# Reading a minibinder interface on an archaeal nucleotidyltransferase

The surface this binder covers includes a helix near the start of the target chain, a nearby loop, and the end of a later helix. It mixes hydrophobic side chains with charged ones. The target is a predicted nucleotidyltransferase from Aeropyrum camini, possibly one domain of it, and the binder is a 73-residue minibinder with three helices.

Target sequence: MRDLMHSRGDLEKTVLRIIRQIVLEEAVKLGVEIDEIVLFGSRARGEAREDSDYDILVVVKGNVGRVERRILSTRIASRAARELLIPVDVIVTTVERWRKYSKTVGTVEEAAAGEGGSLVGNRPGDSGTLK

Starting binder: PVEEVRRVRRTIRRIVRNAPRAPNPAEIRSELERQLRQVERLLAEMAGDPEYRPEVEELERMKRLARRLLEDL

Modelled complex:
């Protein structure tokens, strides 16, 4: 039974799960390993309006160059547009770049580190549950 | 029927965009069920015509999305 007081999160959780699935599947297709998927921006801050976009930082492992990162972000965004009907803003970074820039004002890495919620990677023993 | 496909797309898109502020899950469930019935009707009408292949592919995607959203409502 669905409780009206809890219903606001159910649909958004499904949207976020679909975004996570798209990211993971597209990364597999390109042979790229995901370290973390971070929701940031107005939807992470709880300030979203109905017309707000989803802002997603995808953190990849290894030495993934700029061209490969752009291909991955484009594939994710394109697939989200087709399958969710909404725009999703996707930035792909590396673990090394995240470590380097997470405290550098003006970078997406800093924004995601300061305000983001993780869709992957902080769930020991609690597989598939979103925050 | 192409305009009907566009109308269904706009409605489902609005539901997805408004997900954080879905005030009444029973109404959202009913709306999604109505849209899913329209998607299925349009598929039955258009699937046999190759000129509608782009619309049919879109309708199949919309069918999967609507069903996925309904599973969690």
């Amino acid at each position: 039974m669905r409780d009206l007081m809890h219903s606001r999160g159910d649909l958004e959780k499904t949207v976020l799960r679909i975004i996570r699935q798209i990211v993971l599947e597209e990364a597999v297709k390109l042979g790229v390993e995901i370290d973390e998927i971070v929701l940031f921006g107005s939807r992470a801050r709880g300030e979203a309006r109905e017309d707000s976009d989803y802002d997603i930082l995808v953190v990849v492992k290894g030495n993934v160059g700029r061209v490969e990162r752009r291909i991955l972000s484009t594939r994710i965004a394109s697939r989200a547009a087709r399958e969710l009907l909404i725009p999703v803003d996707v930035i792909v970074t590396t673990v090394e770049r995240w470590r380097k820039y997470s405290k550098t004002v003006g970078t997406v890495e800093e924004a995601a580190a300061g305000e983001g919620g993780s869709l992957v990677g902080n769930r020991p023993g609690d597989s598939g549950t979103l925050k | 029927p192409v305009e009907e496909v566009r109308r269904v797309r706009r409605t489902i898109r609005r539901i997805v965009r408004n997900a954080p502020r879905a005030p009444n899950p029973a109404e959202i469930r009913s709306e999604l069920e109505r849209q899913l019935r329209q998607v299925e009707r349009l598929l039955a009408e258009m699937a046999g015509d190759p000129e509608y292949r782009p619309e049919v592919e879109e309708l199949e995607r919309m069918k999967r999305l609507a069903r996925r959203l309904l599973e969690d409502l």

All structures and outcomes here are computed, with each design judged at its modelled interface, and nothing is measured. Every mutation is in the binder, and each trial is built on and compared with the incumbent, the best design so far.

## Helix 1 and the loop that follows

Trial 1. Binder Ile12 rests on target Leu85, Asn18 on target Glu50, and Pro20 on target Glu12. What happens with p.Ile12Leu, p.Asn18Gly and p.Pro20Gly?

Prediction: Computed binding goes up, and this becomes the incumbent. Leu12 keeps the contact, Gly18 has no steady partner, and Gly20 only grazes the target. Binder Met62 and Leu73 now reach target Leu85 and Leu11, respectively. The flexible glycines may let the helices settle closer, though no mutation is isolated.

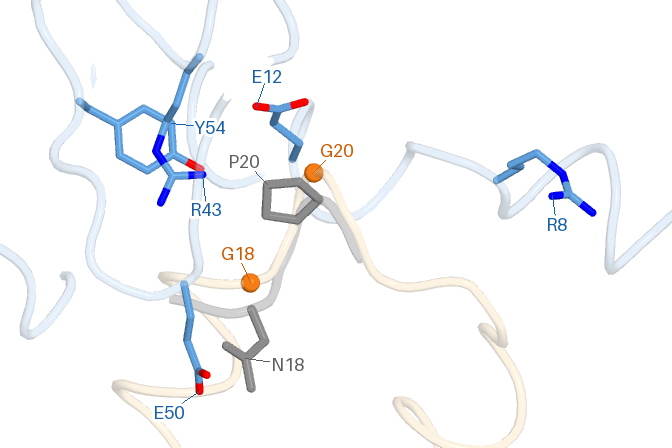
Mutations p.Pro20Gly and p.Asn18Gly near target Glu12, Arg43 and Glu50, with old side chains gray, new ones orange and target residues blue. Only one of the repeated predictions is pictured each time, with dashes for its possible hydrogen bonds; a bond that most other predictions lack is treated as absent in the text.

Trial 2. Binder Arg21 hydrogen-bonds to the backbone of target Ala48 and lies against target Arg49 and Glu50. What does p.Arg21Ser do?

Prediction: Predicted affinity holds about level, and the incumbent stays. Serine merely brushes target Arg8, so the arginine's contacts seem to be worth little.

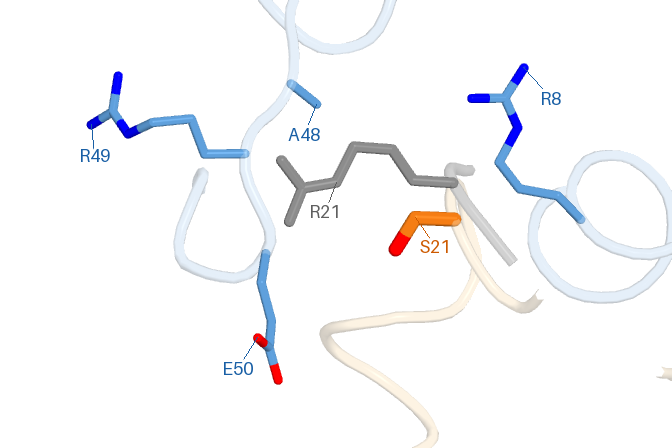
Mutation p.Arg21Ser with target Arg8, Ala48, Arg49 and Glu50.

## Helix 3 and the loop

Trial 3. Binder Arg9 touches target Leu85, Arg61 target Arg82, and Arg68 target Thr14 and Ile18. Binder Asp72 hydrogen-bonds to target Thr14 and forms a salt bridge with target Arg17. How do p.Arg9Lys, p.Arg61His, p.Arg68Ala and p.Asp72Glu fare?

Prediction: The variant comes out behind in the prediction. Lys9 keeps its contact, while His61 and Ala68 hardly reach the target. Glu72 retains the salt bridge but loses the hydrogen bond and meets target Asp10, a like charge that may contribute to the loss.

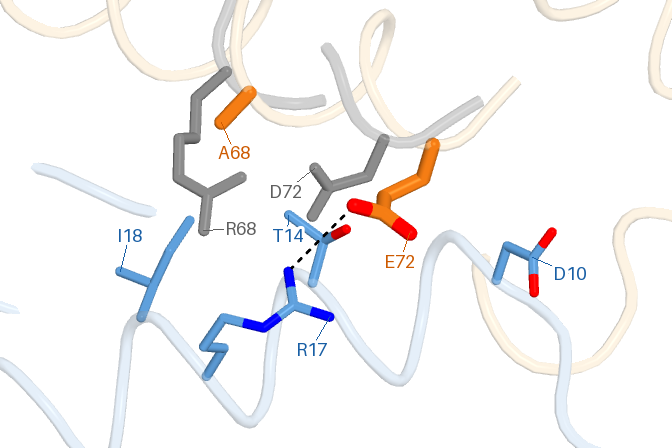
Mutations p.Asp72Glu and p.Arg68Ala with target Asp10, Thr14, Arg17 and Ile18.

Trial 4. Binder Ile15 grazes target Leu11, Arg61 meets target Arg82, and Leu69 sits on target Leu11 and Thr14. What follows from p.Ile15Val, p.Arg61Lys and p.Leu69Phe?

Prediction: Computed binding goes down sharply. The binder cannot be placed reliably, so there are no contacts to explain why these modest-looking changes cost so much.

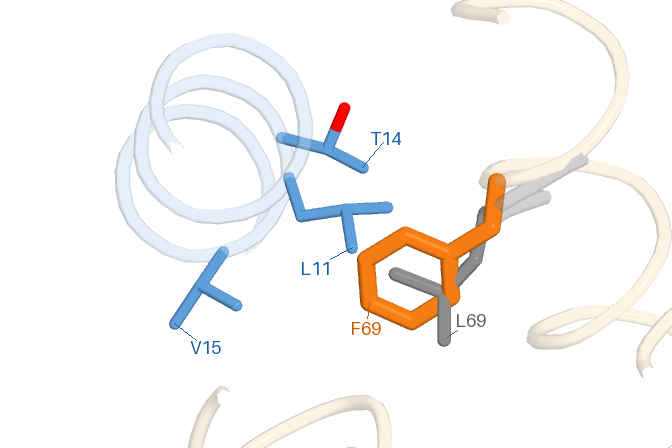
Mutation p.Leu69Phe with target Leu11, Thr14 and Val15.

Trial 5. Binder Arg21 still lies along target Ala48, Arg49 and Glu50. What if p.Arg21Gly removes the side chain?

Prediction: Computed binding is essentially unchanged, and arginine stays. Glycine makes no lasting contact, again suggesting that this position bears little load.

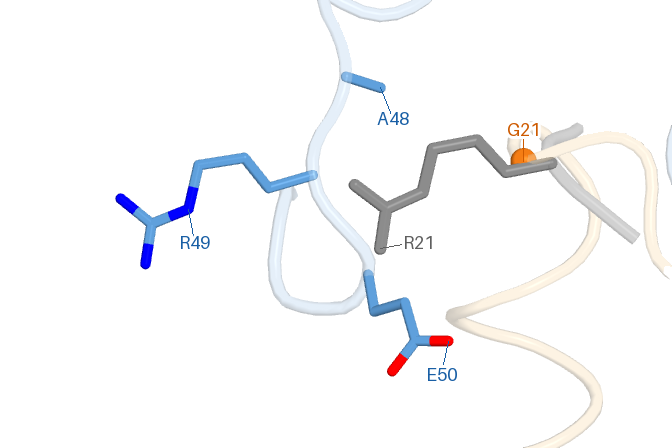
Mutation p.Arg21Gly with target Ala48, Arg49 and Glu50.

Trial 6. Binder Pro23, in the loop, has no steady target partner. What comes of p.Pro23His?

Prediction: Predicted affinity increases, and His23 joins the incumbent. It has no steady partner either, and binder Arg21 leaves target Glu50. The contacts do not explain the gain, although removing a rigid proline may ease the loop's shape.

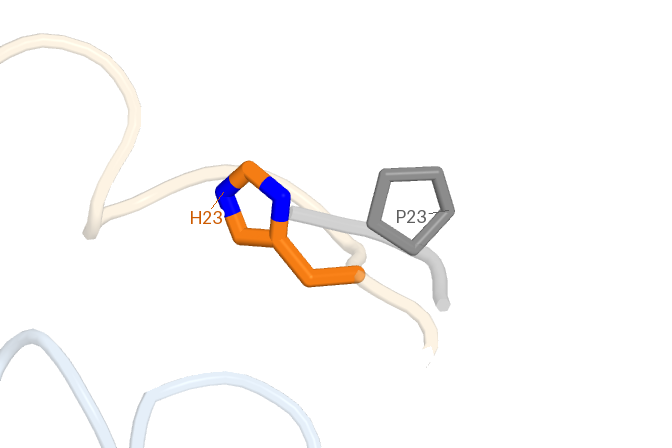
Mutation p.Pro23His, with no target residue close enough to draw.

Trial 7. Binder Leu12 lies on target Leu85, Asn24 has no regular partner, and Asp72 holds target Thr14 and Arg17. Where do p.Leu12Arg, p.Asn24Pro and p.Asp72Gln lead?

Prediction: The design falls far behind in the prediction, with no dependable placement. Charge at a hydrophobic contact, a stiffer loop and removal of the salt bridge's acid are all plausible causes.

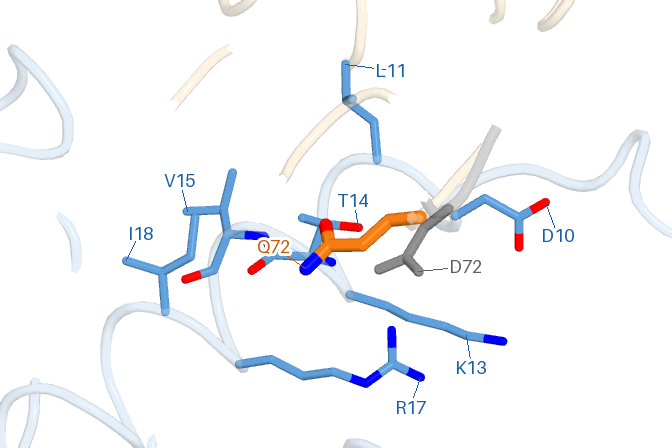
Mutation p.Asp72Gln, laid onto the incumbent's pose, near target Asp10, Thr14 and Arg17.

Trial 8. Binder Arg13 lies against target Leu85 and hydrogen-bonds to its backbone, while Asn24 is free. Binder Arg61 meets target Arg82, and Arg68 target Thr14 and Ile18. What about p.Arg13Ala, p.Asn24Leu, p.Arg61Tyr and p.Arg68Val?

Prediction: Predicted affinity decreases. Tyr61 gains a hydrogen bond to target Arg82, Val68 keeps target Ile18, and Leu24 skims target Leu4. Alanine at 13 cannot reach the backbone as arginine does, which may outweigh the new bond.

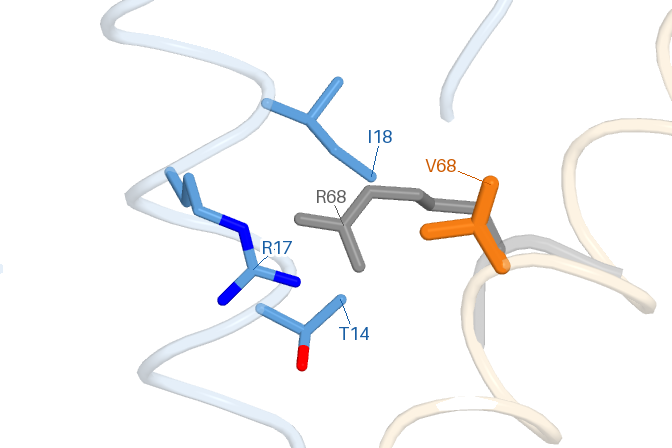
Mutation p.Arg68Val with target Thr14, Arg17 and Ile18.

Trial 9. Binder Leu69 covers target Leu11 and Thr14. Does p.Leu69Ile make a difference?

Prediction: The two finish about even in the prediction, so leucine remains. Isoleucine keeps only target Leu11, and that hydrophobic contact is apparently enough to match it.

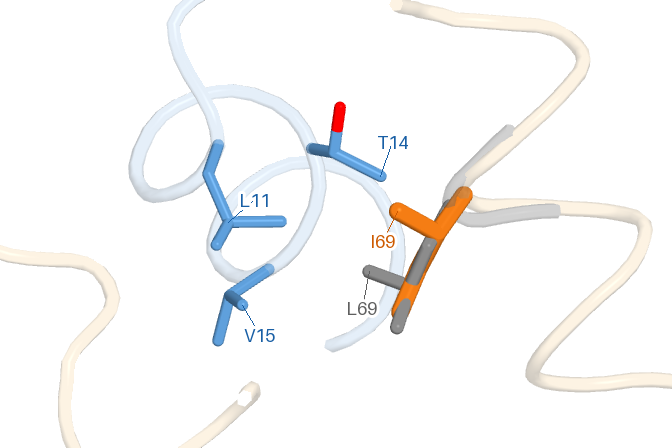
Mutation p.Leu69Ile with target Leu11, Thr14 and Val15.

Trial 10. Binder Arg21 now only brushes target Ala48. How does p.Arg21Lys compare?

Prediction: Predicted affinity hardly moves, and the incumbent stands. Lysine leans on target Arg49 without evident benefit, as befits a tolerant position.

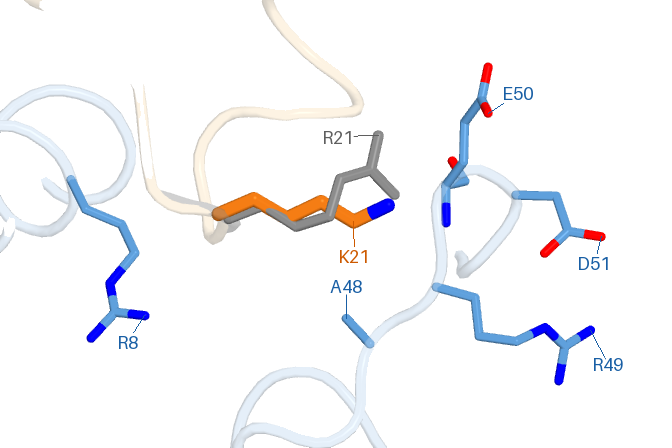
Mutation p.Arg21Lys near target Ala48, Arg49 and Glu50.

Trial 11. Binder Arg21 skims target Ala48, and binder Asp49 has no steady partner. Binder Arg68 touches target Thr14 and Ile18, and Leu69 target Leu11 and Thr14. What results from p.Arg21Met, p.Asp49Arg, p.Arg68Ala and p.Leu69Phe?

Prediction: This design comes out ahead in the prediction and becomes the incumbent. Met21 lies on target Arg49 and Glu50, binder Arg49 stays free, and Ala68 makes only glancing contact. Phe69 extends its coverage to target Val15, which binder Val16 releases, and binder Ile28 reaches target Leu11.

The ring plausibly fills this hydrophobic patch better. Yet Phe69 and Ala68 also appear in losing trials 4 and 3, respectively, so the credit belongs to the combination.

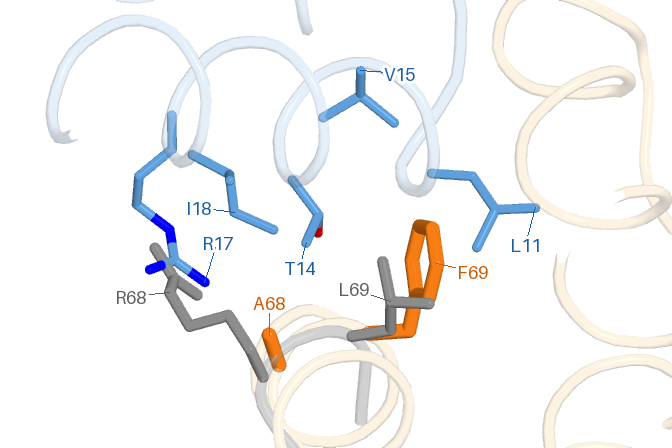
Mutations p.Leu69Phe and p.Arg68Ala with target Leu11, Thr14, Val15, Arg17 and Ile18.

## Around target Leu85 and Ile86

Trial 12. Binder Met62, on helix 3, rests against target Leu85. What is the effect of p.Met62Lys?

Prediction: Computed binding goes down steeply, and no reliable complex emerges. This mutation stands alone, so the loss is its own. Lysine is about as long as methionine, but probably pays heavily for burying its charge beside a leucine.

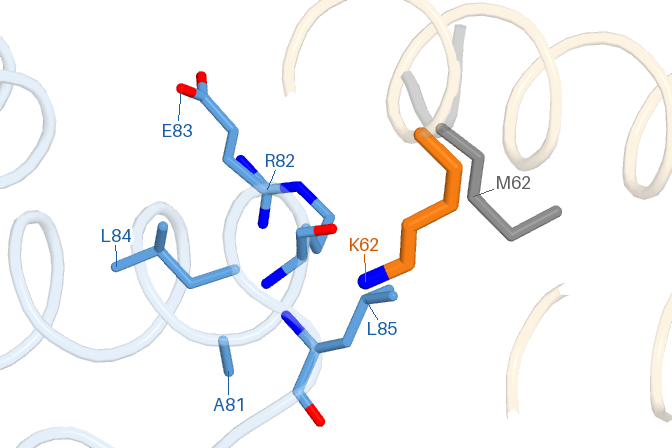
Mutation p.Met62Lys, laid onto the incumbent's pose, near target Leu84 and Leu85.

Trial 13. Binder Arg17 touches target Glu50 and Ile86 and makes a backbone hydrogen bond with target Arg43. Binder Arg61 sits near the like charge of target Arg82, and Leu73 on target Leu11. How do p.Arg17Tyr, p.Arg61Trp and p.Leu73Lys turn out?

Prediction: Predicted affinity decreases greatly, and the binder's position is uncertain. The bulky rings may fit poorly, or lysine may disturb the hydrophobic contact with target Leu11.

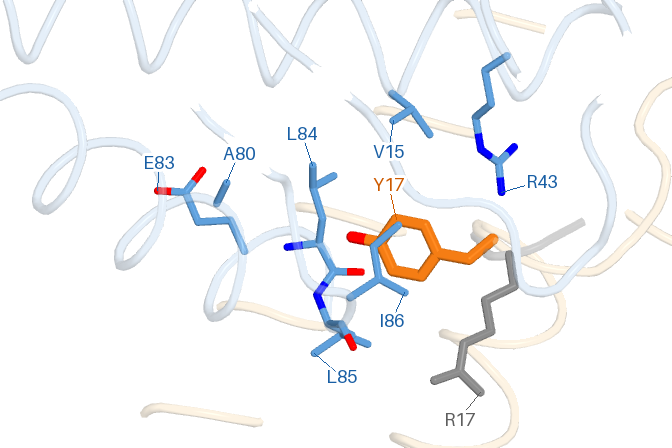
Mutation p.Arg17Tyr, laid onto the incumbent's pose, near target Arg43, Leu85 and Ile86.

Trial 14. Binder Arg9 touches target Leu85, and Leu65 target Leu84 and Leu85. Binder Arg17 spans target Arg43, Glu50 and Ile86, while Asp72 holds target Thr14 and Arg17. What do p.Arg9His, p.Arg17Lys, p.Leu65Arg and p.Asp72Pro bring?

Prediction: The variant lands far behind in the prediction, without a trustworthy pose. Arg65 would push charge against leucines, and Pro72 would remove the acid and could distort the helix end. Neither explanation is tested alone.

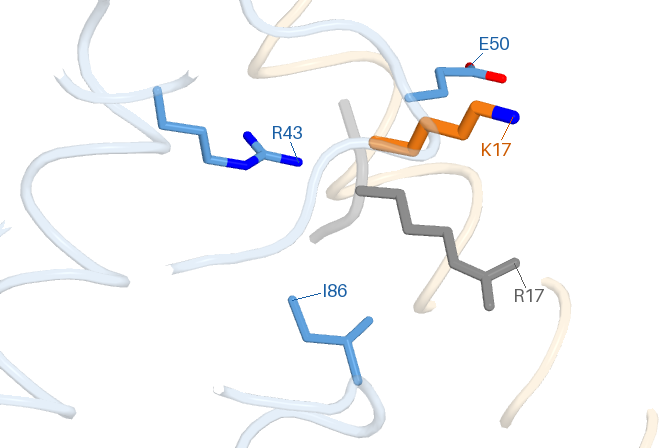
Mutation p.Arg17Lys, laid onto the incumbent's pose, with target Arg43, Glu50 and Ile86.

## Along the target's first helix

Trial 15. Binder Arg9 meets target Leu85, Ile28 on helix 2 meets target Leu11, and Asp72 bonds to target Thr14 and Arg17. What happens with p.Arg9Ile, p.Ile28Val and p.Asp72Glu?

Prediction: Computed binding goes down a long way. Ile9 and Val28 keep their partners, but binder Arg17 loses target Ile86. As in trial 3, Glu72 keeps the salt bridge, drops the hydrogen bond and approaches target Asp10, suggesting that this acid is too long.

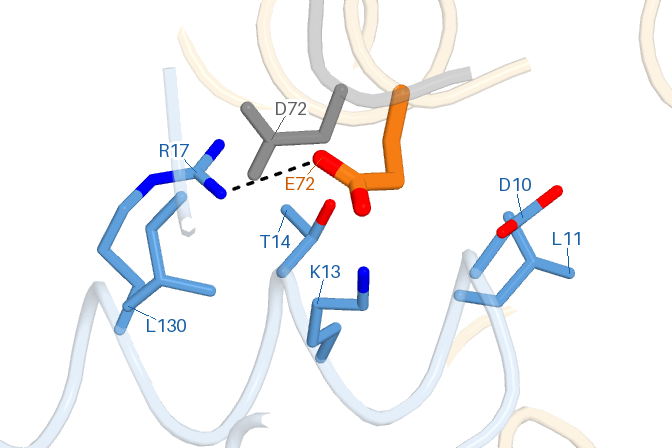
Mutation p.Asp72Glu near target Asp10, Thr14 and Arg17.

Trial 16. Binder Ala19 lies on target Leu11 and Glu12, with a backbone hydrogen bond to target Arg43, and Arg61 neighbours target Arg82. Binder Phe69 covers target Leu11, Thr14 and Val15, while Asp72 pairs with target Thr14 and Arg17. How do p.Ala19Gln, p.Arg61Lys, p.Phe69Leu and p.Asp72Arg fare?

Prediction: Predicted affinity decreases sharply, and the binder shifts. Gln19 moves to target Glu50, while Lys61 and Leu69 make only faint contact. Arg72 still reaches target Thr14 but has no salt bridge. Binder Arg17 and Met21 lose target Glu50, and His23 loses a contact it has acquired with target Leu11. Several anchors seem to loosen together.

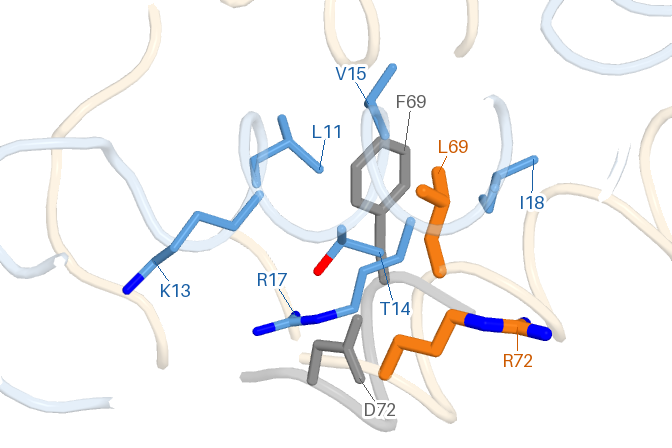
Mutations p.Asp72Arg and p.Phe69Leu near target Leu11, Thr14, Val15 and Arg17.

Trial 17. Binder Arg13 bonds to the backbone of target Leu85, and Val16 touches target Ile86. Binder Ile28 and Phe69 share target Leu11, with Phe69 also on target Thr14 and Val15. What follows from p.Arg13Leu, p.Val16Ile, p.Ile28His and p.Phe69Leu?

Prediction: This design comes out far behind in the prediction and cannot be positioned with confidence. Leucine at 13 cannot supply the side-chain hydrogen bond, and the hydrophobic cover of target Leu11 probably thins, but the shares are unknown.

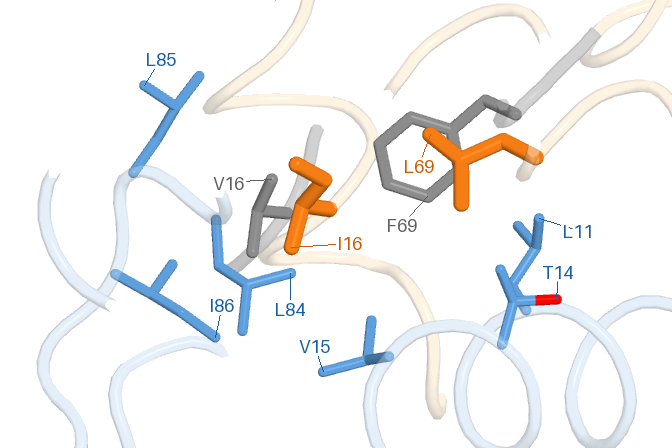
Mutations p.Phe69Leu and p.Val16Ile, laid onto the incumbent's pose, near target Leu11, Val15, Leu85 and Ile86.

## What this surface asks of a binder

The best design is that of trial 11, with a confidently modelled interface and predicted affinity far above the start. It carries p.Ile12Leu, p.Asn18Gly, p.Pro20Gly, p.Arg21Met, p.Pro23His, p.Asp49Arg, p.Arg68Ala and p.Leu69Phe.

Final binder: PVEEVRRVRRTLRRIVRGAGMAHNPAEIRSELERQLRQVERLLAEMAGRPEYRPEVEELERMKRLARAFLEDL

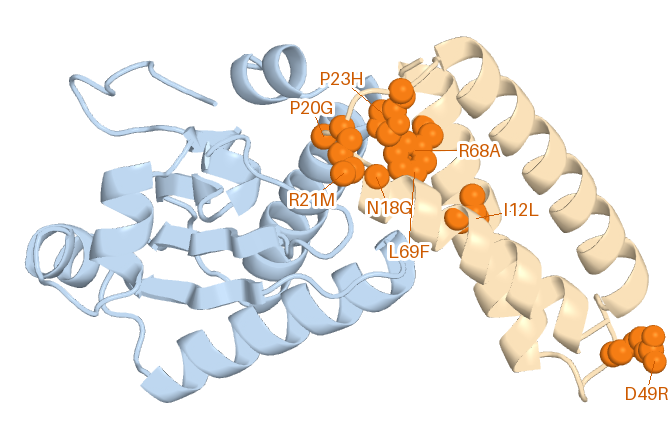
The final complex, with the target pale blue, the binder pale orange, and side chains that differ from the start as orange spheres.

The predictions favor hydrophobic cover on two patches. Binder Met62 and Leu65 meet target Leu85, with Val16 on neighbouring Ile86, while binder Ala19, Ile28, Phe69 and Leu73 gather around target Leu11.

Around these patches they favor polar anchors: binder Arg13 reaching the backbone of target Leu85, binder Arg17 beside target Arg43 and Ile86, and a short acid at binder position 72 for target Thr14 and Arg17. These preferences are inferred from grouped mutations. In the binder's loop, position 21 tolerates varied side chains, and histidine is favored over proline at 23.

The clearest thing to avoid is lysine at binder position 62. With less certainty, the predictions also argue against charge at binder positions 12, 65 and 73, against removing Arg13, and against lengthening, neutralizing or reversing the acid at 72.